Designing a minibinder against a Flavonifractor plautii phage replication initiation protein

An exposed surface of beta strands poses a mixed chemical problem. Hydrophobic side chains lie beside charged ones and open backbone groups, and a binder has to cover the oily patches while compensating the polar groups for the water they lose. Here that surface belonged to a phage replication initiation protein of the NGO0469 family from Flavonifractor plautii. All structures and effects on binding were computed, not measured.

The target sequence, possibly a single domain: APIEPGAYPARCVGVVDLGIQHNDYNNKDQEKVRLIFELPTERVQGDGEDKPRWLSKPYTASLHEKSTLRHDLDAWRGKPFTKEELAGFDLANVINAPCLLTVVNQESKNGGTYSKIAGISKPMKGMDVPPLENEPIQ

The starting minibinder, of 64 residues: MDFKKLSKSGNFDSIAKEFEQVVLISKIQGSIDDLMEYRELLKEYELSELVKEAEKVIEEIESQ

Here is the predicted structure of the unmutated complex.
């Protein structure tokens, strides 16, 4: 079942390299990654156990100023990248980092509603996001 | 499966690899939201066999 739309505390639990994918629209090869988030307040049953819900979002692995990844990282960091950071930012740095996820619902044509990430931002002041319950994945 | 029909995307190996990862994560964690979203992408690419596989996994997870 989907969760109520709104804002949820979360932590990045993994960054998965999806390799190079060809983009037929612009005829370019682009590296893709998927960032995975753990939402400790939203529970699901997995393997007969109560587990925190995971949601993920795929990105082109680019920090170009117009990229979705750059936009989401800017909001998550609460500050822009410096030139030095752009030259050498390692996405693994966001593993275990807390955030606030904006979650919306999307309807599937197959008759079902699922939750998806609509935005990522820095944690609210005073918010304490619990440690990850799961081992980070790579 | 006849993958000649994927010429529009040019990306079948990459799509299959991502699908496997999304399925694995969904089975382990019981969180199906990403798999449901990925199923919509598979429909856009007309990958009907992978759509059926995704639906089977979703049903398996939801039945727990």
């Amino acid at each position: 079942a989907p969760i109520e739309p709104g804002a949820y505390p979360a932590r990045c639990v993994g960054v998965v390299d999806l390799g190079i994918q060809h983009n037929d629209y612009n005829n370019k090869d682009q590296e893709k990654v998927r960032l995975i988030f753990e939402l400790p307040t939203e529970r699901v049953q997995g393997d007969g156990e109560d587990k925190p819900r995971w949601l993920s979002k795929p990105y082109t692995a680019s920090l170009h100023e117009k990229s979705t990844l750059r936009h989401d990282l800017d909001a998550w960091r609460g500050k822009p990248f410096t030139k030095e950071e752009l030259a050498g930012f390692d996405l693994a740095n966001v593993i275990n980092a807390p955030c606030l996820l904006t979650v919306v619902n999307q309807e599937s044509k197959n008759g079902g509603t699922y939750s998806k990430i609509a935005g990522i931002s820095k944690p609210m002041k005073g918010m304490d996001v619990p440690p990850l319950e799961n081992e980070p994945i790579q | 499966m006849d993958f000649k029909k994927l010429s529009k995307s040019g990306n079948f190996d990459s799509i299959a690899k991502e699908f496997e990862q999304v399925v694995l994560i969904s089975k382990i964690q019981g969180s199906i939201d990403d798999l449901m979203e990925y199923r919509e992408l598979l429909k856009e690419y007309e990958l009907s066999e992978l759509v059926k596989e995704a639906e089977k996994v979703i049903e398996e997870i939801e039945s727990q």

Binder helix 2 ran past target L18, Q21 and R34, the following loop lay over target W54, and helix 3 reached target R53 to S56 and S108 to K116. Each candidate was made by editing the running best, initially this design, and was compared with it.

The first candidate, E37T, was predicted to bind far more weakly. In helix 3, the glutamate had rested against target Y114 and formed a salt bridge with target K116; with threonine, the binder could not be placed reliably. Threonine is uncharged and branches at its beta carbon, a shape that helices tend to disfavor, and both features may have mattered.

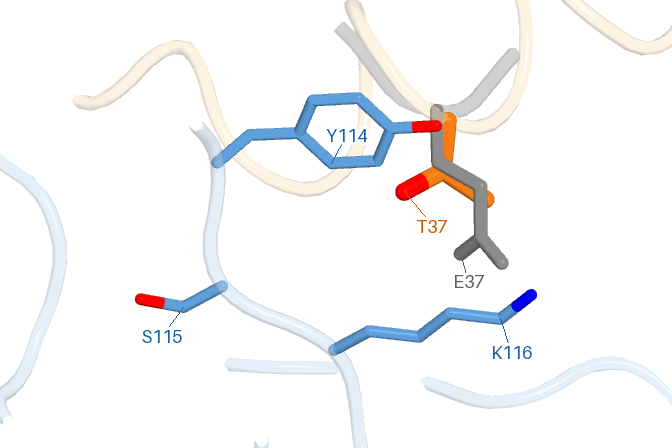
E37T near target Y114, S115 and K116, with the old side chain gray, the new one orange and target residues blue. Dashes in these pictures mark polar contacts in a single prediction; a bond that most other predictions lack is treated as absent in the text.

With Q29R/G30N, the modelled interface deteriorated sharply. In the binder's loop, Q29 had leaned on target W54, while G30 grazed target V44, Q45 and G46. No dependable pose emerged. Arginine may have been repelled by nearby target K51, or the loop may have needed glycine's flexibility.

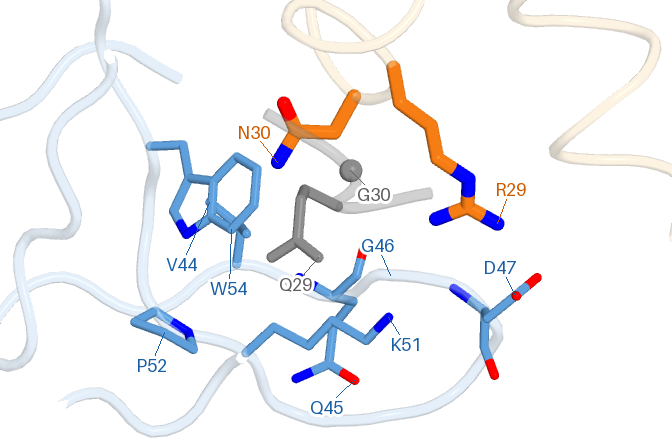
Q29R/G30N laid onto the earlier design's pose, near target V44 to D47, K51 and W54.

D34L/E37K was predicted to destabilize the complex greatly. Binder D34, in helix 3, had touched target L55 and hydrogen-bonded to both the backbone and side chain of target S56. Leucine cannot make those bonds, and lysine at 37 would face a like charge in target K116. Either could explain why the binder found no convincing position.

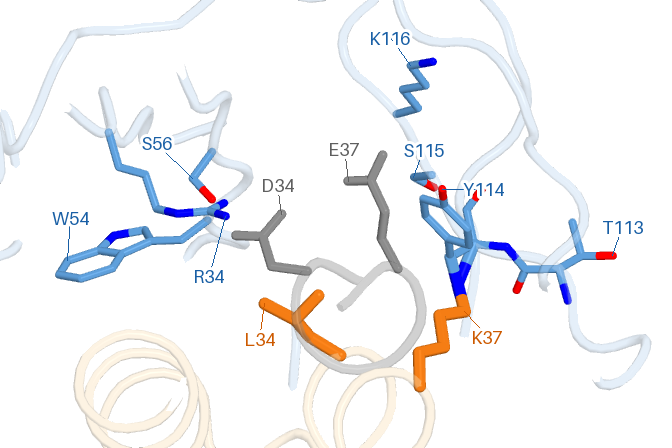
D34L/E37K with target S56, Y114 and K116 among the surrounding residues.

With S9N/D34F, the modelled interaction became much weaker, and the pose was again uncertain. Binder S9, in helix 1, had made no lasting target contact. The likelier cause was therefore the loss of the aspartate's bonds to target S56, although neither edit was tested alone.

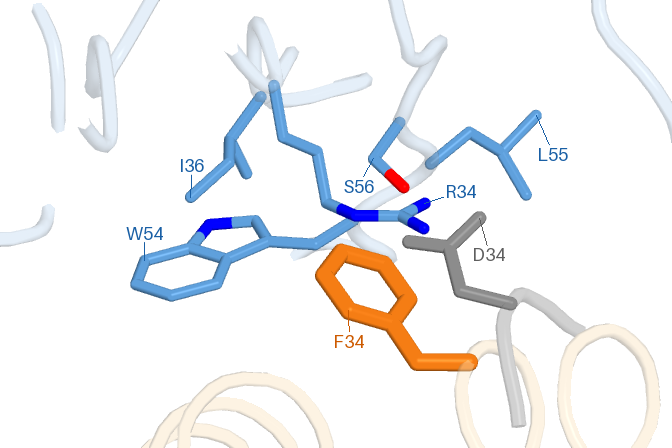
D34F beside target R34, I36, W54, L55 and S56.

Q21K/E37L left predicted binding about unchanged and was not kept. In helix 2, the glutamine had only brushed target V16, whereas lysine lay against target V16 and L18. Leucine at 37 exchanged the salt bridge and the contact with target Y114 for packing against target Q106 and K116. Elsewhere, binder R39 gained a hydrogen bond to target Y114, while binder D33 lost its hold on target S115. Gains and losses may have cancelled, but the salt bridge was dispensable in this combination.

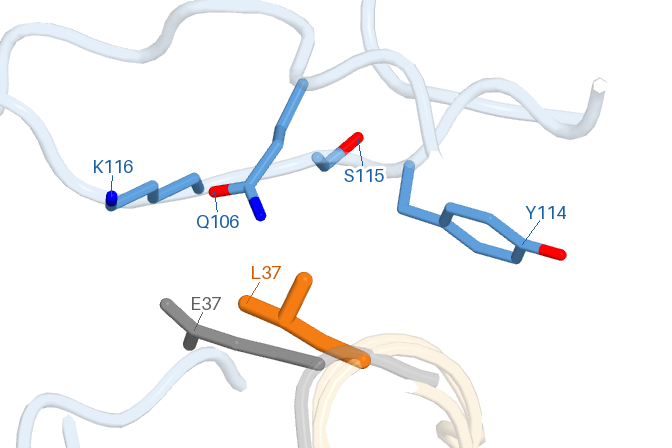
E37L among target Q106, Y114, S115 and K116.

E18S made the modelled interaction far weaker. From helix 2, the glutamate had lain against target L18 and paired its charge with target R34. Serine is neutral and probably too short to reach either partner, which may be why the binder no longer settled in a clear position.

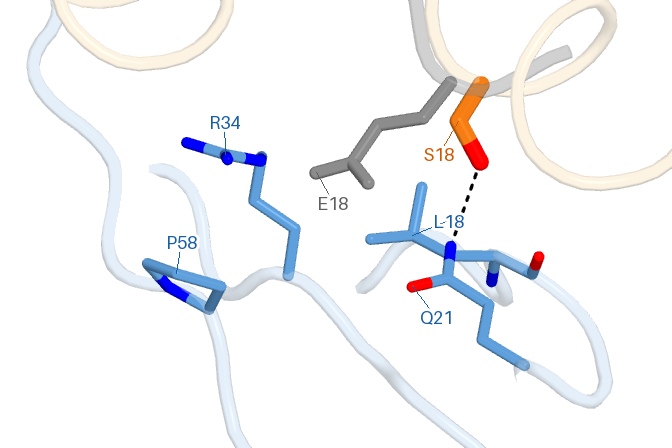
E18S near target L18, Q21, R34 and P58.

Candidate E37W was predicted to bind more weakly. Tryptophan kept the contact with target Y114 and reached target P58, but the salt bridge disappeared, as did a hydrogen bond from binder S14 to target Q21. The added aromatic surface apparently did not repay those losses.

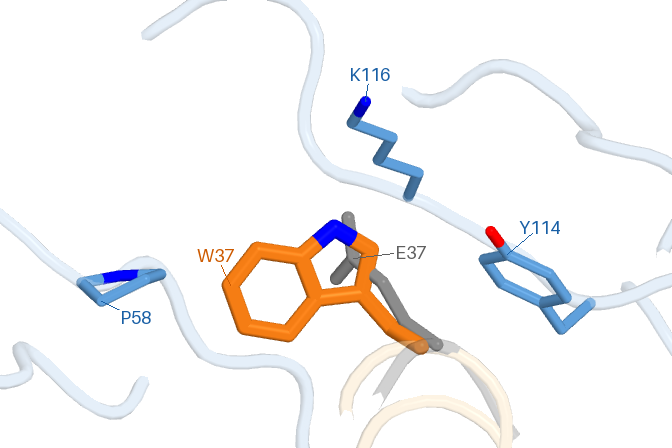
E37W with target P58, Y114 and K116.

E40D was predicted to stabilize the complex and became the running best. In helix 3, the glutamate had touched and hydrogen-bonded to target S108. Aspartate kept those contacts, rested against target K109, and added hydrogen bonds to target N110 and the backbone of K109. Nearby, binder R39 gained a bond to the backbone of target G111, although binder E55 lost its own to target N110. Shortening the side chain by one methylene seems to have placed the same charge where this target loop could offer it more partners.

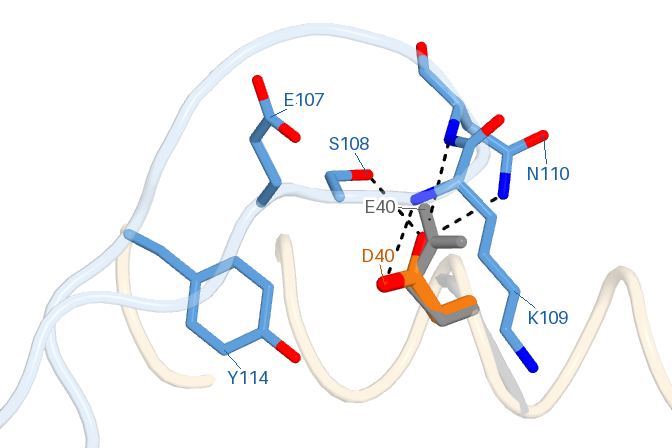
E40D beside target E107 to N110 and Y114.

Made on the design carrying D40, E37I was predicted to bind much more weakly. No trustworthy pose remained to replace the glutamate's contacts with target Y114 and K116. Isoleucine is beta-branched like threonine, while its isomer leucine had been tolerated alongside Q21K. That pattern suggests that shape mattered here as well as charge, though the backgrounds differed.

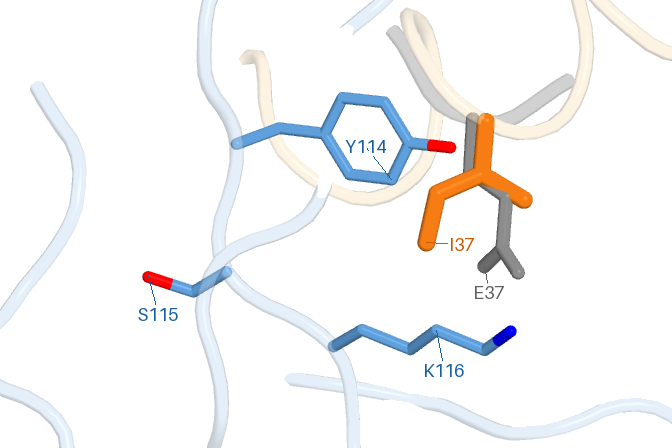
E37I near target Y114, S115 and K116.

With V22I, the modelled interface improved, and the edit joined E40D in the running best. The valine, in helix 2, had sat against target R34, whereas isoleucine only skimmed it. Binder N11 also stopped packing against target H22, and binder E18 lost a hydrogen bond to target Q21. These contacts do not explain the gain.

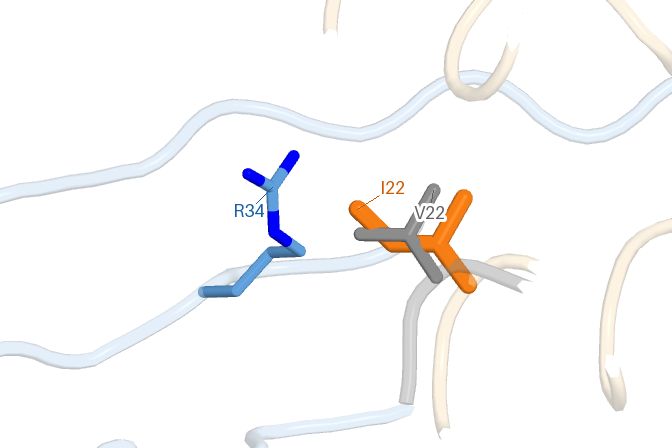
V22I next to target R34.

S14I made no appreciable difference to predicted binding and was not carried forward. In the running best, this helix 2 serine touched target Q21 without hydrogen-bonding to it, and isoleucine did the same. The larger side chain found no new partner.

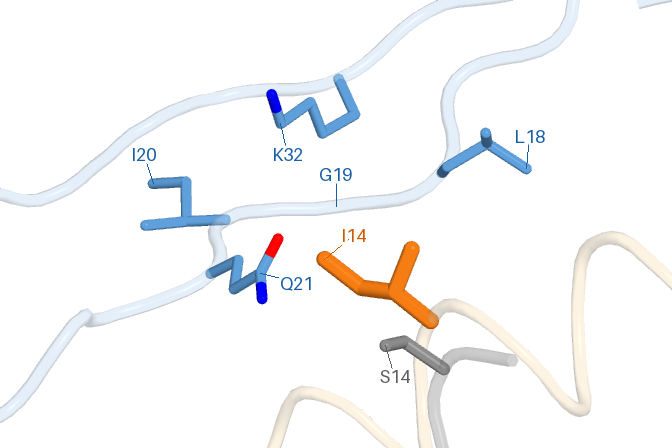
S14I near target L18 to Q21 and K32.

Q29V/D33Y was predicted to destabilize the complex severely. Valine stayed on target W54 but gave up a hydrogen bond that the glutamine now made to target N134. In helix 3, binder D33 had formed a salt bridge with target R53 and a hydrogen bond to the backbone of target S115. Tyrosine reached further, to target A1 and P2, yet lost the bond to S115 and offered R53 a hydrogen bond in place of an opposite charge. Broader contact may have been a poor substitute for the carboxylate, although this pair alone could not separate the edits.

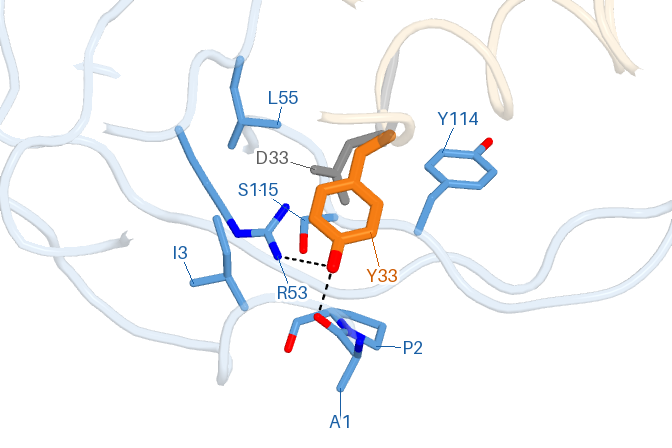
D33Y among target A1, P2, R53, L55, Y114 and S115.

For Q29T/D33E, the modelled interaction was far weaker. Threonine touched target W54 and lacked the bond to target N134, while glutamate reproduced the aspartate's contacts, including the salt bridge. So little changed that the contacts hardly account for the size of the loss. The longer acid may have fitted with strain, or threonine may have suited the loop poorly.

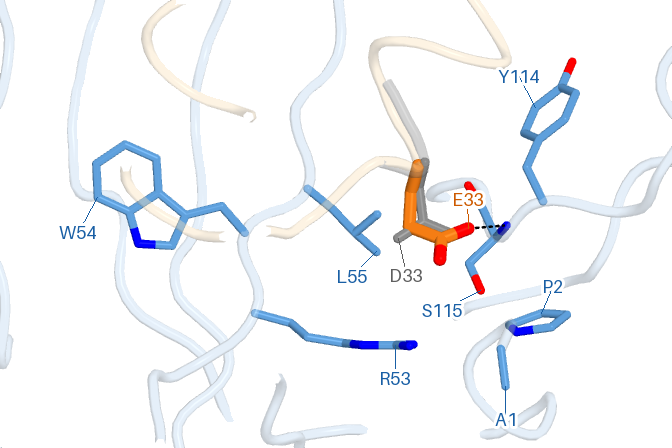
D33E with target R53, L55, Y114 and S115 among its neighbors.

E18M was predicted to bind far more weakly, and its placement on the target was unreliable. Methionine is long enough that it might cover target L18 as the glutamate had, but it has no charge to offer target R34. Length alone appeared insufficient.

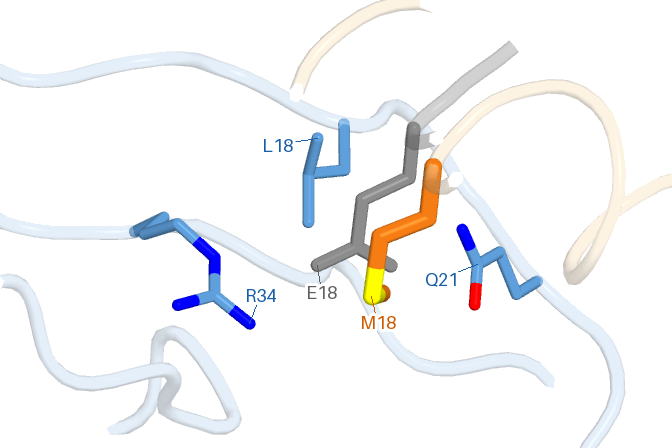
E18M beside target L18, Q21 and R34.

With E18H, the modelled interface deteriorated greatly. Histidine still lay against target L18 and even hydrogen-bonded to target R34, but the salt bridge was gone. Taken with serine and methionine, this pointed to the negative charge as the feature that binder position 18 needed.

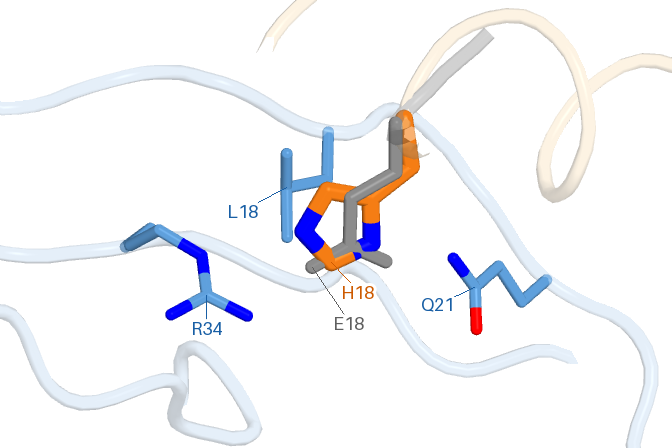
E18H beside target L18, Q21 and R34.

S14I/Q29V was predicted to bind more tightly and became the running best. Isoleucine at 14 touched target Q21, as the serine had. Valine at 29 kept the contact with target W54 and traded the bond to target N134 for packing against target K51. Along helix 2, binder Q21, I22 and I25 gained contacts with target V16, R34 and I36, respectively. Because S14I alone had been neutral on the same background, valine appeared to make the difference, at least in the presence of I14, perhaps by fitting between the tryptophan ring and the lysine's hydrocarbon stem. This also made D33Y the likelier cause of the loss with Q29V/D33Y.

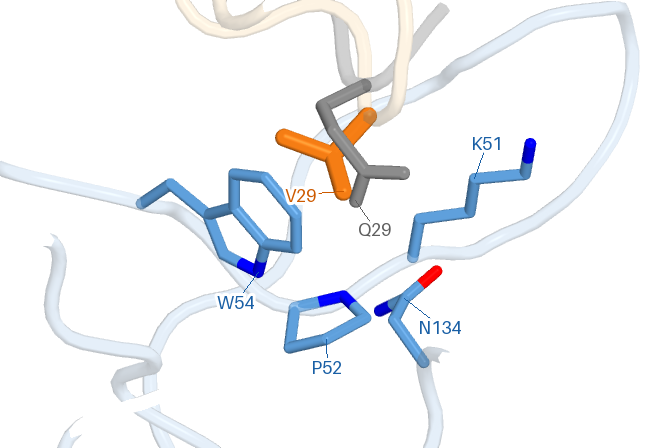
Q29V among target K51, P52, W54 and N134.

The overall best design carried S14I/V22I/Q29V/E40D. It had a confidently modelled interface and was predicted to bind far more tightly than the starting minibinder.

Its sequence: MDFKKLSKSGNFDIIAKEFEQIVLISKIVGSIDDLMEYRDLLKEYELSELVKEAEKVIEEIESQ

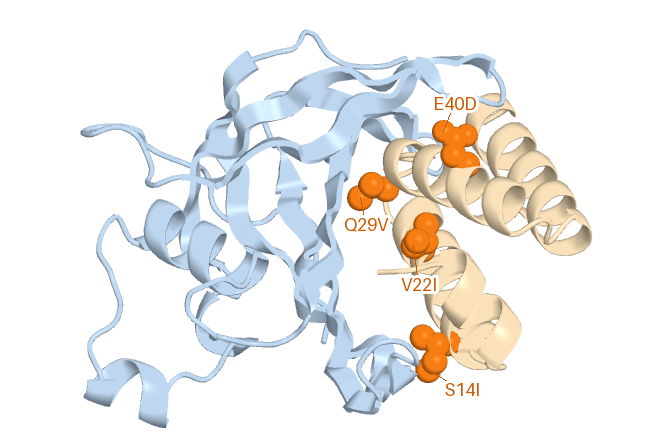
The whole final complex, with the target pale blue, the binder pale orange and the side chains that differ from the start shown as orange spheres.

Against this target, the predictions favored precisely placed acids on either side of a hydrophobic center. Binder position 18 called for glutamate opposite target R34, and position 40 did better with the shorter aspartate against target S108 to N110. Aspartate also appeared preferable at binder 33, facing target R53 and S115, and at binder 34, facing target S56, although that evidence came only from paired edits. No replacement improved on binder E37 against target Y114 and K116. In the center, binder I25, I28 and V29 covered target W54 with aliphatic side chains, while binder S31 hydrogen-bonded to its backbone. Isoleucine was favored at binder 22, for unclear reasons, and tolerated at 14.

The predictions argued against neutral residues at binder 18 and against beta-branched residues or tryptophan at 37. Less certainly, they disfavored larger side chains at 33, hydrophobic ones at 34, lysine at 37, and arginine at 29 combined with the loss of the loop's glycine.